# Side-chain changes in a minibinder against HSDR_N

The target is the N terminus of a type I restriction enzyme R protein (HSDR_N): MPNDIGILQEMIKDSAKIPDKKQVTLIESKDPKNRKVTISGLPDDAIVIKADEFTPLDTVFECSKGECKCADFIIVANTGKKRVIIYIEMKAAKESEKQIIQQLNGARCFMSYCREIGKSFWQSRDFLTRYQERFVKIIPASIPKKPTRPSEQMGDHDKPDKMLKINTTKNGRLAFNQLAGKPR

The starting binder has 65 residues and two helices: GEEEEREREILREIIRVLEEQLAELLEEARRQAGEGDLEDAIITLKEAIQVANVLIWTIRELAER

Backbone model:
């Protein structure tokens, strides 16, 4: 039986994943500047899912509450010290905080569906149960003059309305540990 | 072993990125203070402290390997 991330690697199509690497480049396709964010220091035991490929829902759901939205990316990682699911929305645009919260919730719903698939089809009773959730908005391309303060709260950022708001370096870089939070 | 060496390499890469970010934040805070934007400089320094905390966690992890 593969471990939980191994199960996800079997479950998720290659077209919906970014290949495993120590660093991963994320691109928001709707960003007119096409800015890239590079996250460095991913552990070997990780999967990066293009969550915006999960768009099944308007043929089934009414979509009146935002339930058909999804965030851009999900990282599931095990560092040996911490097991984390990181939900990522990448926007520099005029999206409201409410819309970002809805997208992060949609990604959490996608992972909830994956949890049930792992339980039912891989017979993994404890699939992803030891993973902490973190919600993140990445603001690419900005440390220009006096932007909105992106990190206003300390805490675990474990709910969409408590998301971490974080800027990259000038070169569009972030460290994985900034997203994953404190070990433990 | 070979797996532990890869883990140390990952932690060193994280440290390099955090050091770059910390340096950028300190430079920005100095610029803001020099221009009289003292409240912004304080905010930027608070962000630098958060990055420094992540750097401390990462160095501690590396030291444990």
């Amino acid at each position: 039986m593969p471990n939980d991330i191994g199960i996800l690697q079997e479950m998720i199509k290659d077209s919906a994943k970014i290949p495993d690497k120590k660093q991963v480049t994320l691109i928001e396709s709707k960003d007119p500047k096409n800015r890239k964010v590079t996250i460095s220091g991913l552990p070997d035991d990780a999967i990066v899912i293009k969550a915006d490929e999960f768009t099944p829902l308007d043929t089934v759901f009414e979509c009146s509450k935002g339930e058909c939205k999804c965030a851009d990316f999900i990282i599931v990682a095990n560092t040996g010290k911490k097991r984390v699911i990181i939900y990522i929305e990448m926007k520099a645009a005029k999206e409201s905080e409410k819309q970002i919260i809805q997208q992060l919730n949609g990604a959490r719903c996608f992972m909830s569906y994956c949890r049930e698939i792992g339980k039912s089809f891989w017979q993994s009773r404890d699939f992803l149960t030891r993973y902490q959730e973190r919600f993140v908005k990445i603001i690419p391309a900005s440390i220009p003059k006096k932007p909105t303060r992106p990190s206003e709260q300390m805490g675990d950022h474990d709910k969409p309305d408590k998301m971490l708001k974080i800027n990259t370096t000038k070169n569009g870089r972030l460290a994985f540990n900034q997203l994953a939070g404190k070990p433990r | 072993g070979e797996e532990e060496e890869r883990e140390r390499e990952i932690l060193r890469e994280i440290i390099r990125v955090l050091e770059e970010q910390l340096a950028e934040l300190l430079e920005e805070a100095r610029r803001q203070a020099g221009e009289g934007d003292l409240e912004d400089a304080i905010i930027t320094l608070k962000e630098a402290i958060q990055v420094a905390n992540v750097l401390i966690w990462t160095i501690r992890e590396l030291a444990e390997r």

The site spans a target strand carrying Arg173 to Ala175, a short helix from Phe176 to Gln178, and loops around Gly41, Thr169 and Lys182. Binder helix 1 runs past target Gly41 and along the strand, while helix 2 meets the short helix and the loop beyond it. All structures and outcomes here are computed predictions, not experimental measurements.

Design 1. Tyrosine goes in place of Arg6 in helix 1, and methionine in place of Glu47 in helix 2. Arg6 forms a salt bridge with target Asp44 but sits near the like charge of target Lys22; Glu47 has no steady contact. The predicted verdict on the pair is neutral, so the starting design stays. Tyr6 rests against target Lys22 and Asp44, and Met47 grazes target Asn167. Losing an attraction and a repulsion together may roughly cancel out.

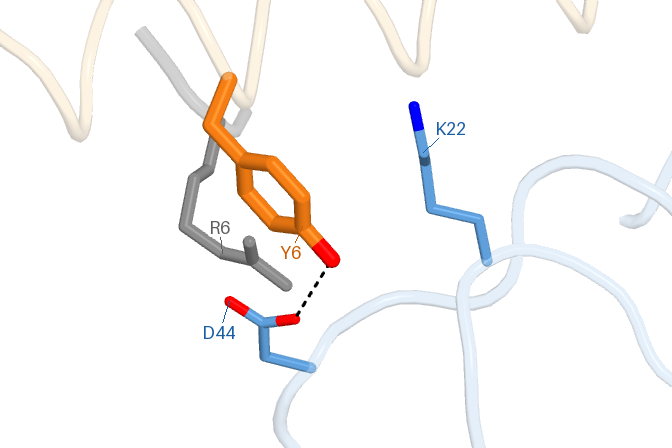
Tyrosine in place of Arg6 near target Lys22 and Asp44, with the old side chain gray, the new one orange and target residues blue. Throughout, dashed lines are the polar contacts of just the one model drawn; the text counts only contacts that most of the models share.

Design 2. Isoleucine goes in place of Gln21 in helix 1, and valine in place of Trp57 in helix 2. Gln21 touches target Thr169 and hydrogen-bonds to Gln178 and the Asn167 backbone; Trp57 lies against target Gly181, Lys182 and Pro183. Relative to the best design so far, the pair greatly weakens the predicted association. No reliable pose emerges, and neither change can be blamed alone.

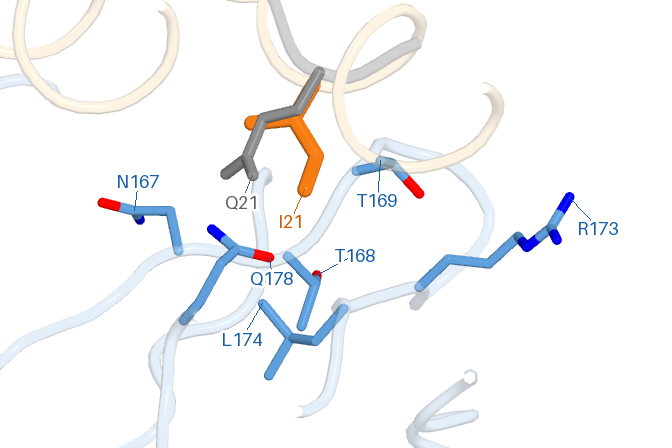
Isoleucine in place of Gln21, with target Asn167, Thr169, Arg173 and Gln178.

Design 3. Phenylalanine goes in place of Ile43, a helix 2 residue with no steady target contact. With this change, the binder is expected to track the best design so far closely, and it is not kept. Phe43 reaches target Pro147 while binder Ile10 loses target Pro43, perhaps an even trade.

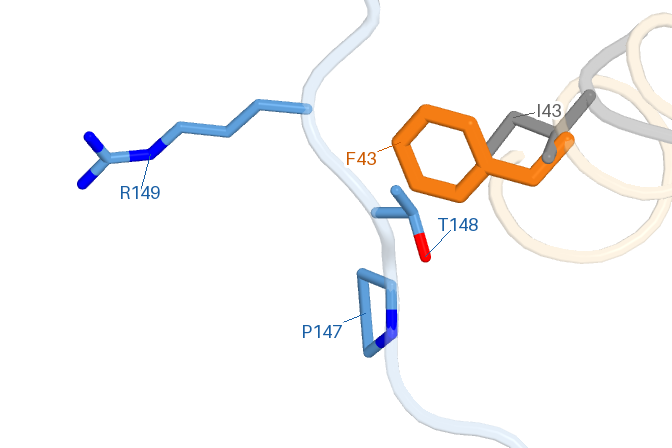
Phenylalanine in place of Ile43, with target Pro147, Thr148 and Arg149.

Design 4. Methionine goes in place of Trp57, whose ring covers the target loop from Gly181 to Pro183. The prediction is a setback. Met57 keeps only target Lys182, and binder Glu64 loses its salt bridge to target Lys81. A flexible chain probably covers this loop less well than a flat ring.

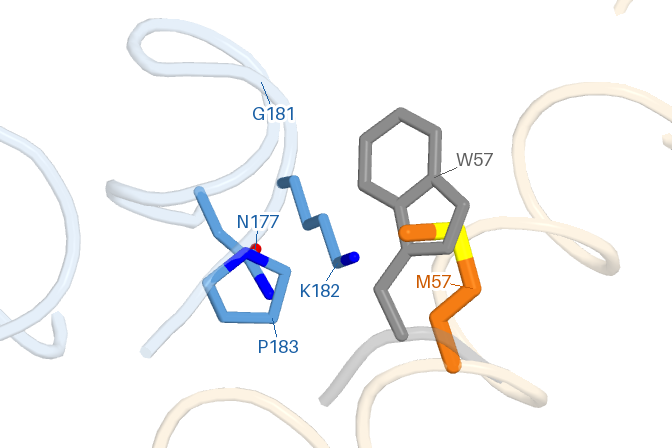
Methionine in place of Trp57, with target Asn177, Gly181, Lys182 and Pro183.

Design 5. Isoleucine goes in place of Glu47, which has no lasting partner on the target. Relative to the best design so far, this strengthens the modelled association, and it is carried forward. Ile47 and binder Gln50 now meet target Pro150, and binder Asp40 meets target Pro147. A compact, branched hydrophobic group seems to suit this proline-rich loop. Shape may matter, since methionine brought no gain in design 1, though it was not tested alone.

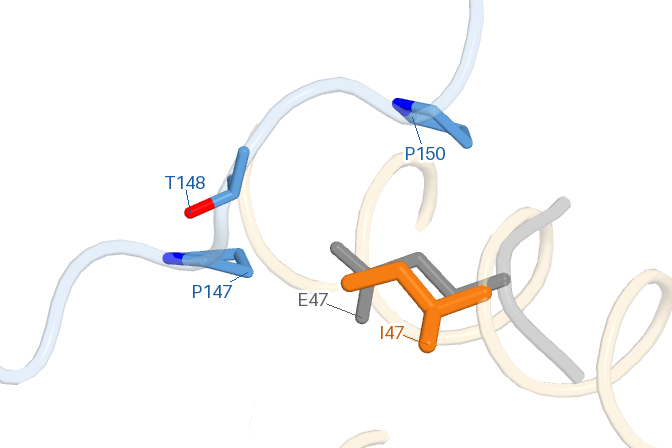
Isoleucine in place of Glu47, with target Pro147, Thr148 and Pro150.

Design 6. Tryptophan goes in place of Glu24 in helix 1, and aspartate in place of Trp57. Glu24 touches target Thr169 and Lys170 and hydrogen-bonds to the latter's backbone; Trp57 covers the target's Lys182 loop. With both changes, the binder is predicted to fall far below the best design so far. Its placement is too uncertain to read contacts from, and the two effects cannot be separated here.

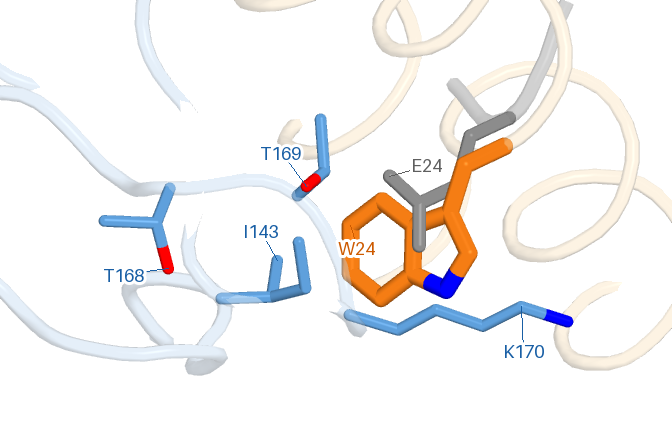
Tryptophan in place of Glu24, with target Ile143, Thr168, Thr169 and Lys170.

Design 7. Tyrosine goes in place of Leu11, which only brushes target Asn177 from helix 1. The computed result is a setback. Tyr11 merely grazes target Thr79 and Asn177. Binder Glu61 gains contact with target Pro183, but binder Glu13 loses its salt bridge to target Arg173. The larger ring may disturb the fit while adding little itself.

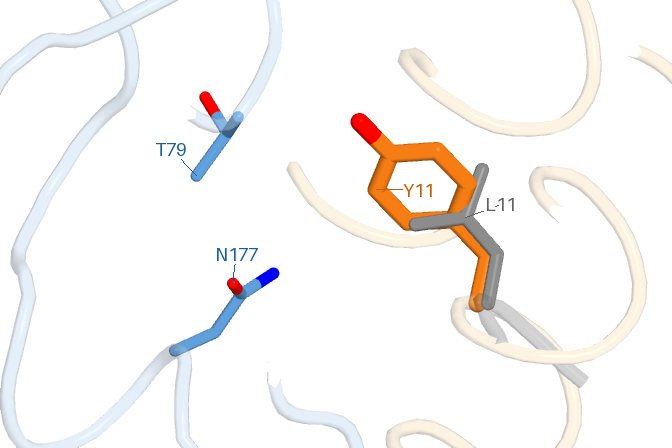
Tyrosine in place of Leu11, with target Thr79 and Asn177.

Design 8. Lysine goes in place of Glu24, the neighbor of target Thr169 and Lys170. Relative to the best design so far, this sharply weakens the predicted association. There is no trustworthy pose, but a positive charge beside target Lys170 is plausibly repelled, and lysine's charged tip cannot accept hydrogen bonds as glutamate can.

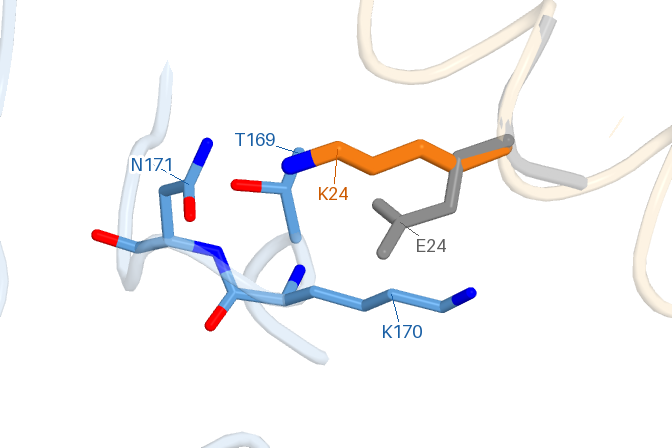
Lysine in place of Glu24, laid onto the earlier design's pose, with target Thr169, Lys170 and Asn171.

Design 9. Alanine goes in place of Ile56 in helix 2, and valine in place of the terminal Arg65. Ile56 has no steady target contact, and Arg65 skims target Thr79 and Lys81. The prediction for the pair is an improvement, and both are kept. Neither new residue holds the target, so direct contacts do not explain the gain. Binder Trp57 and Glu61 now reach target Asn177, and Glu61 also meets target Pro183, suggesting that helix 2 settles differently.

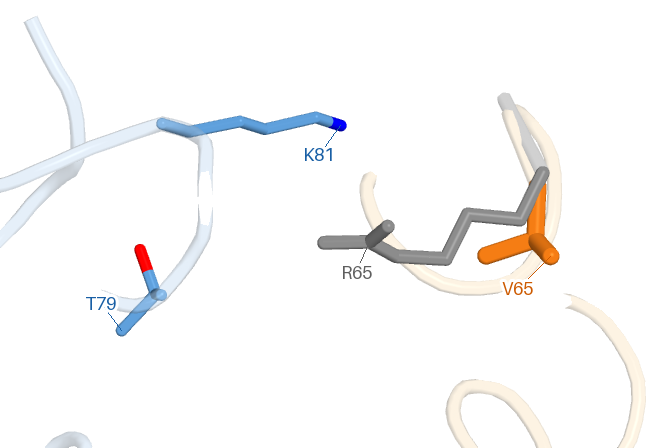
Valine in place of Arg65, with target Thr79 and Lys81.

Design 10. Aspartate goes in place of Trp57, which now touches target Asn177 as well as Gly181 to Pro183. As long as it is included, the binder is expected to underperform the best design so far. Asp57 scarcely reaches target Lys182, and binder Glu61 loses its hydrogen bond to target Asn177. An opposite charge near that lysine apparently cannot replace the ring's broad surface.

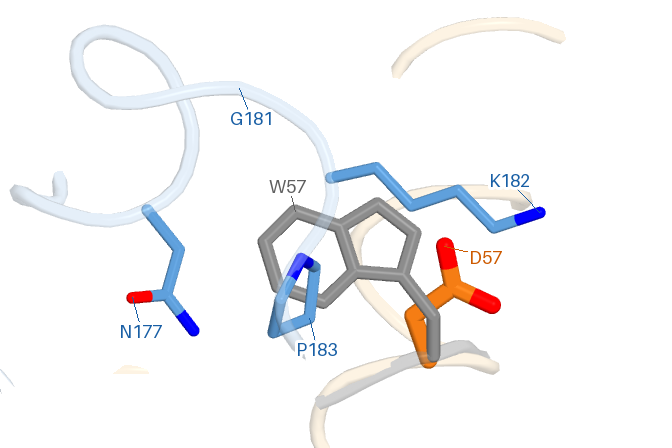
Aspartate in place of Trp57, with target Asn177, Gly181, Lys182 and Pro183.

Design 11. Asparagine goes in place of Ile14, which sits in helix 1 against target Gly41 and Asn177. Relative to the best design so far, this greatly strengthens the predicted association, and it is carried forward. Asn14 keeps those contacts, adds target Ala175, and hydrogen-bonds to the backbone of target Gly41, Phe176 and Asn177. Its amide can both donate and accept hydrogen bonds, so it probably satisfies backbone groups that isoleucine could only cover.

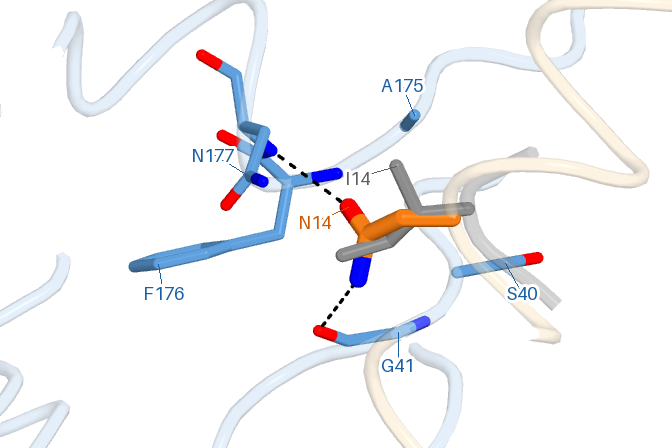
Asparagine in place of Ile14, with target Gly41, Ala175, Phe176 and Asn177.

Design 12. Tyrosine goes in place of Trp57, which rests on target Asn177 and the Lys182 loop. The change is computed to be neutral, so tryptophan stays. Tyr57 still covers the loop and hydrogen-bonds to the backbone of target Asn177, Gly181 and Lys182. Set beside methionine and aspartate, this suggests that an aromatic ring is the feature that matters.

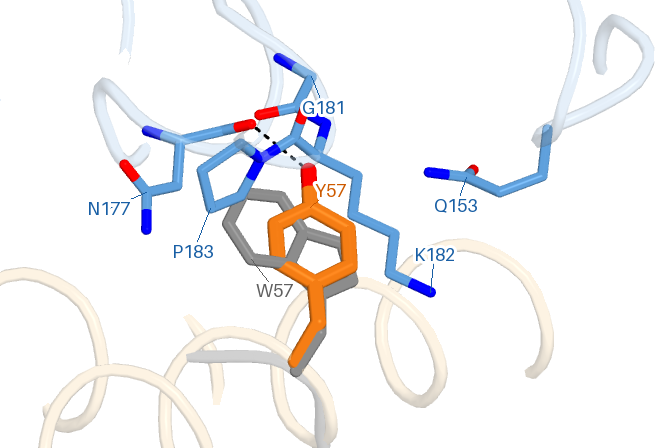
Tyrosine in place of Trp57, with target Asn177, Gly181, Lys182 and Pro183.

Design 13. Glutamine goes in place of Asn14, and isoleucine in place of Gln21. Asn14 bonds to the target backbone at Gly41, Phe176 and Asn177; Gln21 now bonds to target Gln178 and the Arg173 backbone. Together they are a predicted setback. The pose shifts, Gln14 lacks the bond to target Phe176, and Ile21 lies along target Arg173 to Ala175 without hydrogen bonds. Either loss could be responsible.

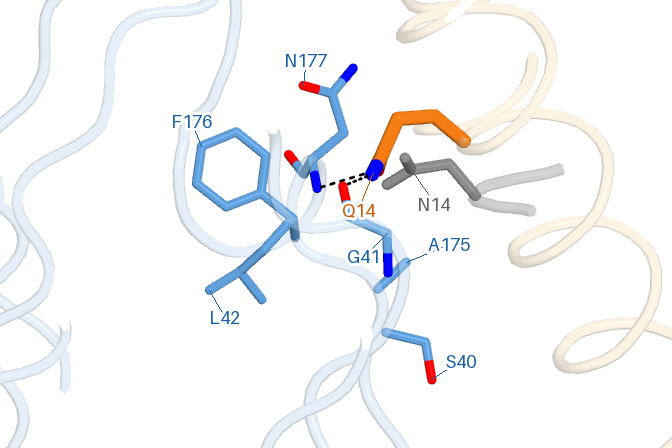
Glutamine in place of Asn14, with target Gly41, Ala175, Phe176 and Asn177.

Design 14. Glutamate goes in place of Val17 in helix 1, and aspartate in place of Glu64 in helix 2. Val17 sits on target Arg173 to Ala175, while Glu64 now only brushes target Lys81. Relative to the best design so far, the pair weakens the modelled association. Glu17 gains a salt bridge to target Arg173 but leaves Leu174, and binder Glu20 and Glu24 lose hydrogen bonds to target Asn171. Asp64 remains marginal, so position 17 is the likelier cause, though it is not isolated.

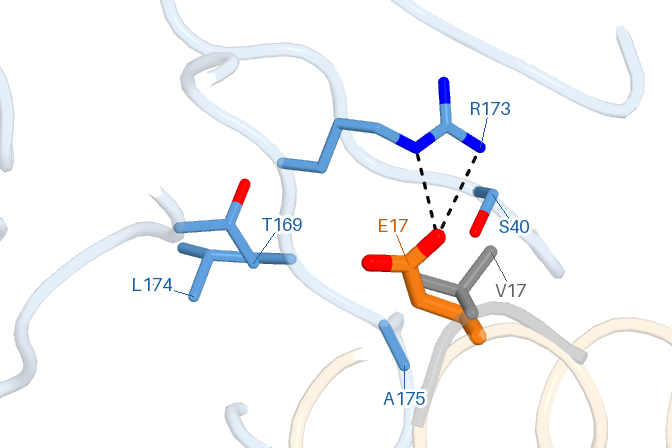
Glutamate in place of Val17, with target Arg173, Leu174 and Ala175.

Design 15. Histidine goes in place of Asn14, the backbone partner of target Gly41, Phe176 and Asn177. With it, the binder is expected to underperform the best design so far. His14 hydrogen-bonds to target Asn177 and the Gly41 backbone, but loses the backbone bonds to Phe176 and Asn177. The bulkier ring probably cannot match the small amide's geometry.

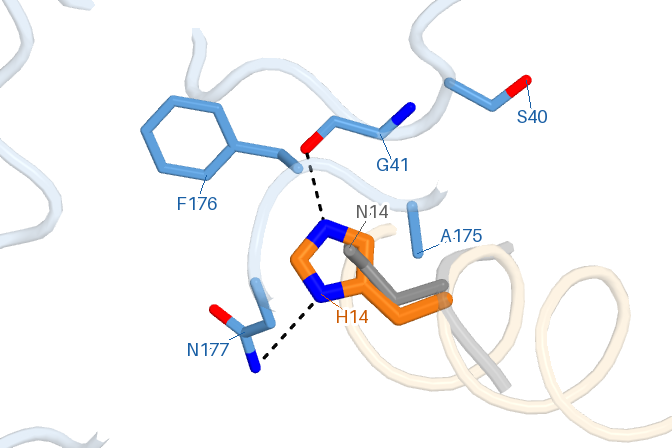
Histidine in place of Asn14, with target Gly41, Ala175, Phe176 and Asn177.

Design 16. Asparagine goes in place of Gln32, which lightly touches target Pro147 from helix 1. The prediction is a neutral change, and it is not kept. Asn32 has no steady contact, suggesting that the original touch contributes little.

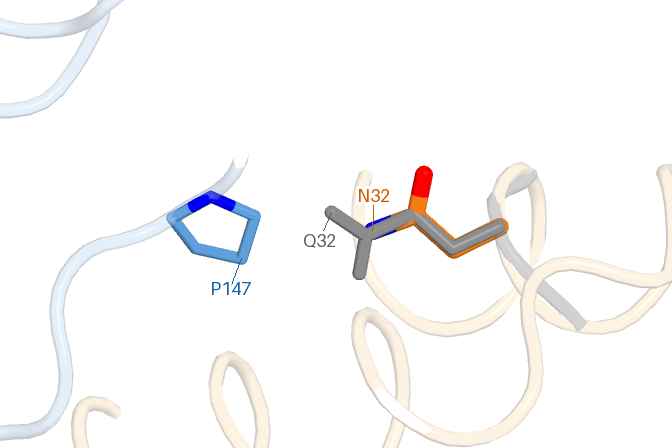
Asparagine in place of Gln32, with target Pro147.

Design 17. Asparagine goes in place of Ile10, which leans on target Gly41 and Pro43 from helix 1. Relative to the best design so far, the predicted association is about the same, so isoleucine stays. Asn10 hydrogen-bonds to target Asp44 and the Leu42 backbone, apparently exchanging nonpolar contact for polar bonds of similar worth.

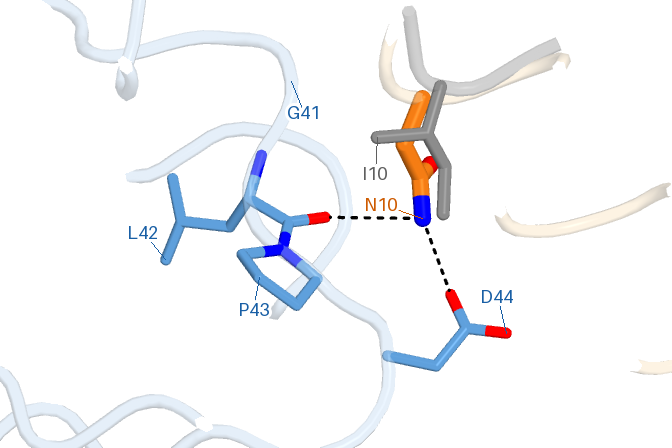
Asparagine in place of Ile10, with target Gly41, Leu42, Pro43 and Asp44.

Design 18. Phenylalanine again goes in place of Ile43, which by now touches target Pro147. The binder is expected to track the best design so far closely, and the change is not kept. Phe43 reaches target Lys145, Arg149, Pro150 and Asn167. Losses elsewhere may offset this: binder Asp40 no longer rests against target Lys146 and Pro147, and binder Glu20 loses its bond to target Asn171.

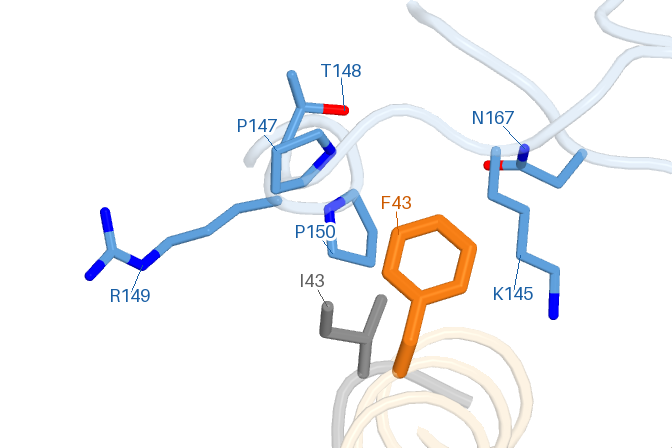
Phenylalanine in place of Ile43, with target Lys145, Pro147, Arg149, Pro150 and Asn167.

The best design overall is design 11, which carries Asn14, Ile47, Ala56 and Val65 and is predicted to bind far better than the start: GEEEEREREILRENIRVLEEQLAELLEEARRQAGEGDLEDAIITLKIAIQVANVLAWTIRELAEV

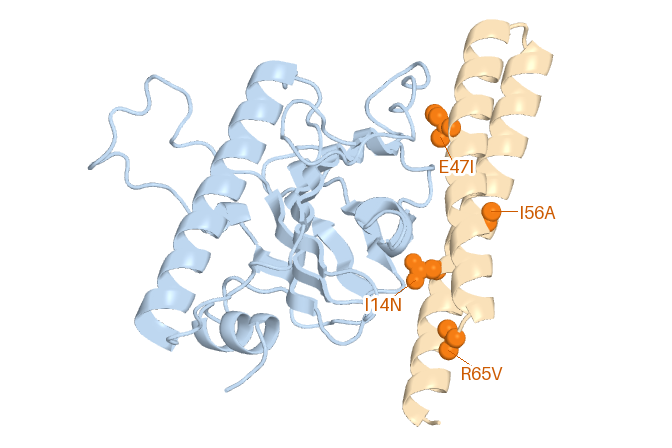
The final complex, with the target pale blue, the binder pale orange and side chains that differ from the start as orange spheres.

On helix 1, the predictions favor a small amide at position 14, where asparagine bonds to the target backbone at Gly41, Phe176 and Asn177. They also favor glutamate at 24, beside the target loop from Thr169 to Asn171. Valine at 17 and glutamine at 21 appear to suit the target strand, although that evidence comes from paired changes. On helix 2, they favor tryptophan or tyrosine at 57 over target Gly181 to Pro183, and isoleucine at 47 against target Pro150. Ala56 and Val65 are supported only as a pair.

Binder positions 6, 10, 32 and 43 tolerate the changes tried, without predicted gain. The predictions argue against lysine at 24, a nonaromatic residue at 57, tyrosine at 11, and isoleucine or histidine in place of Asn14.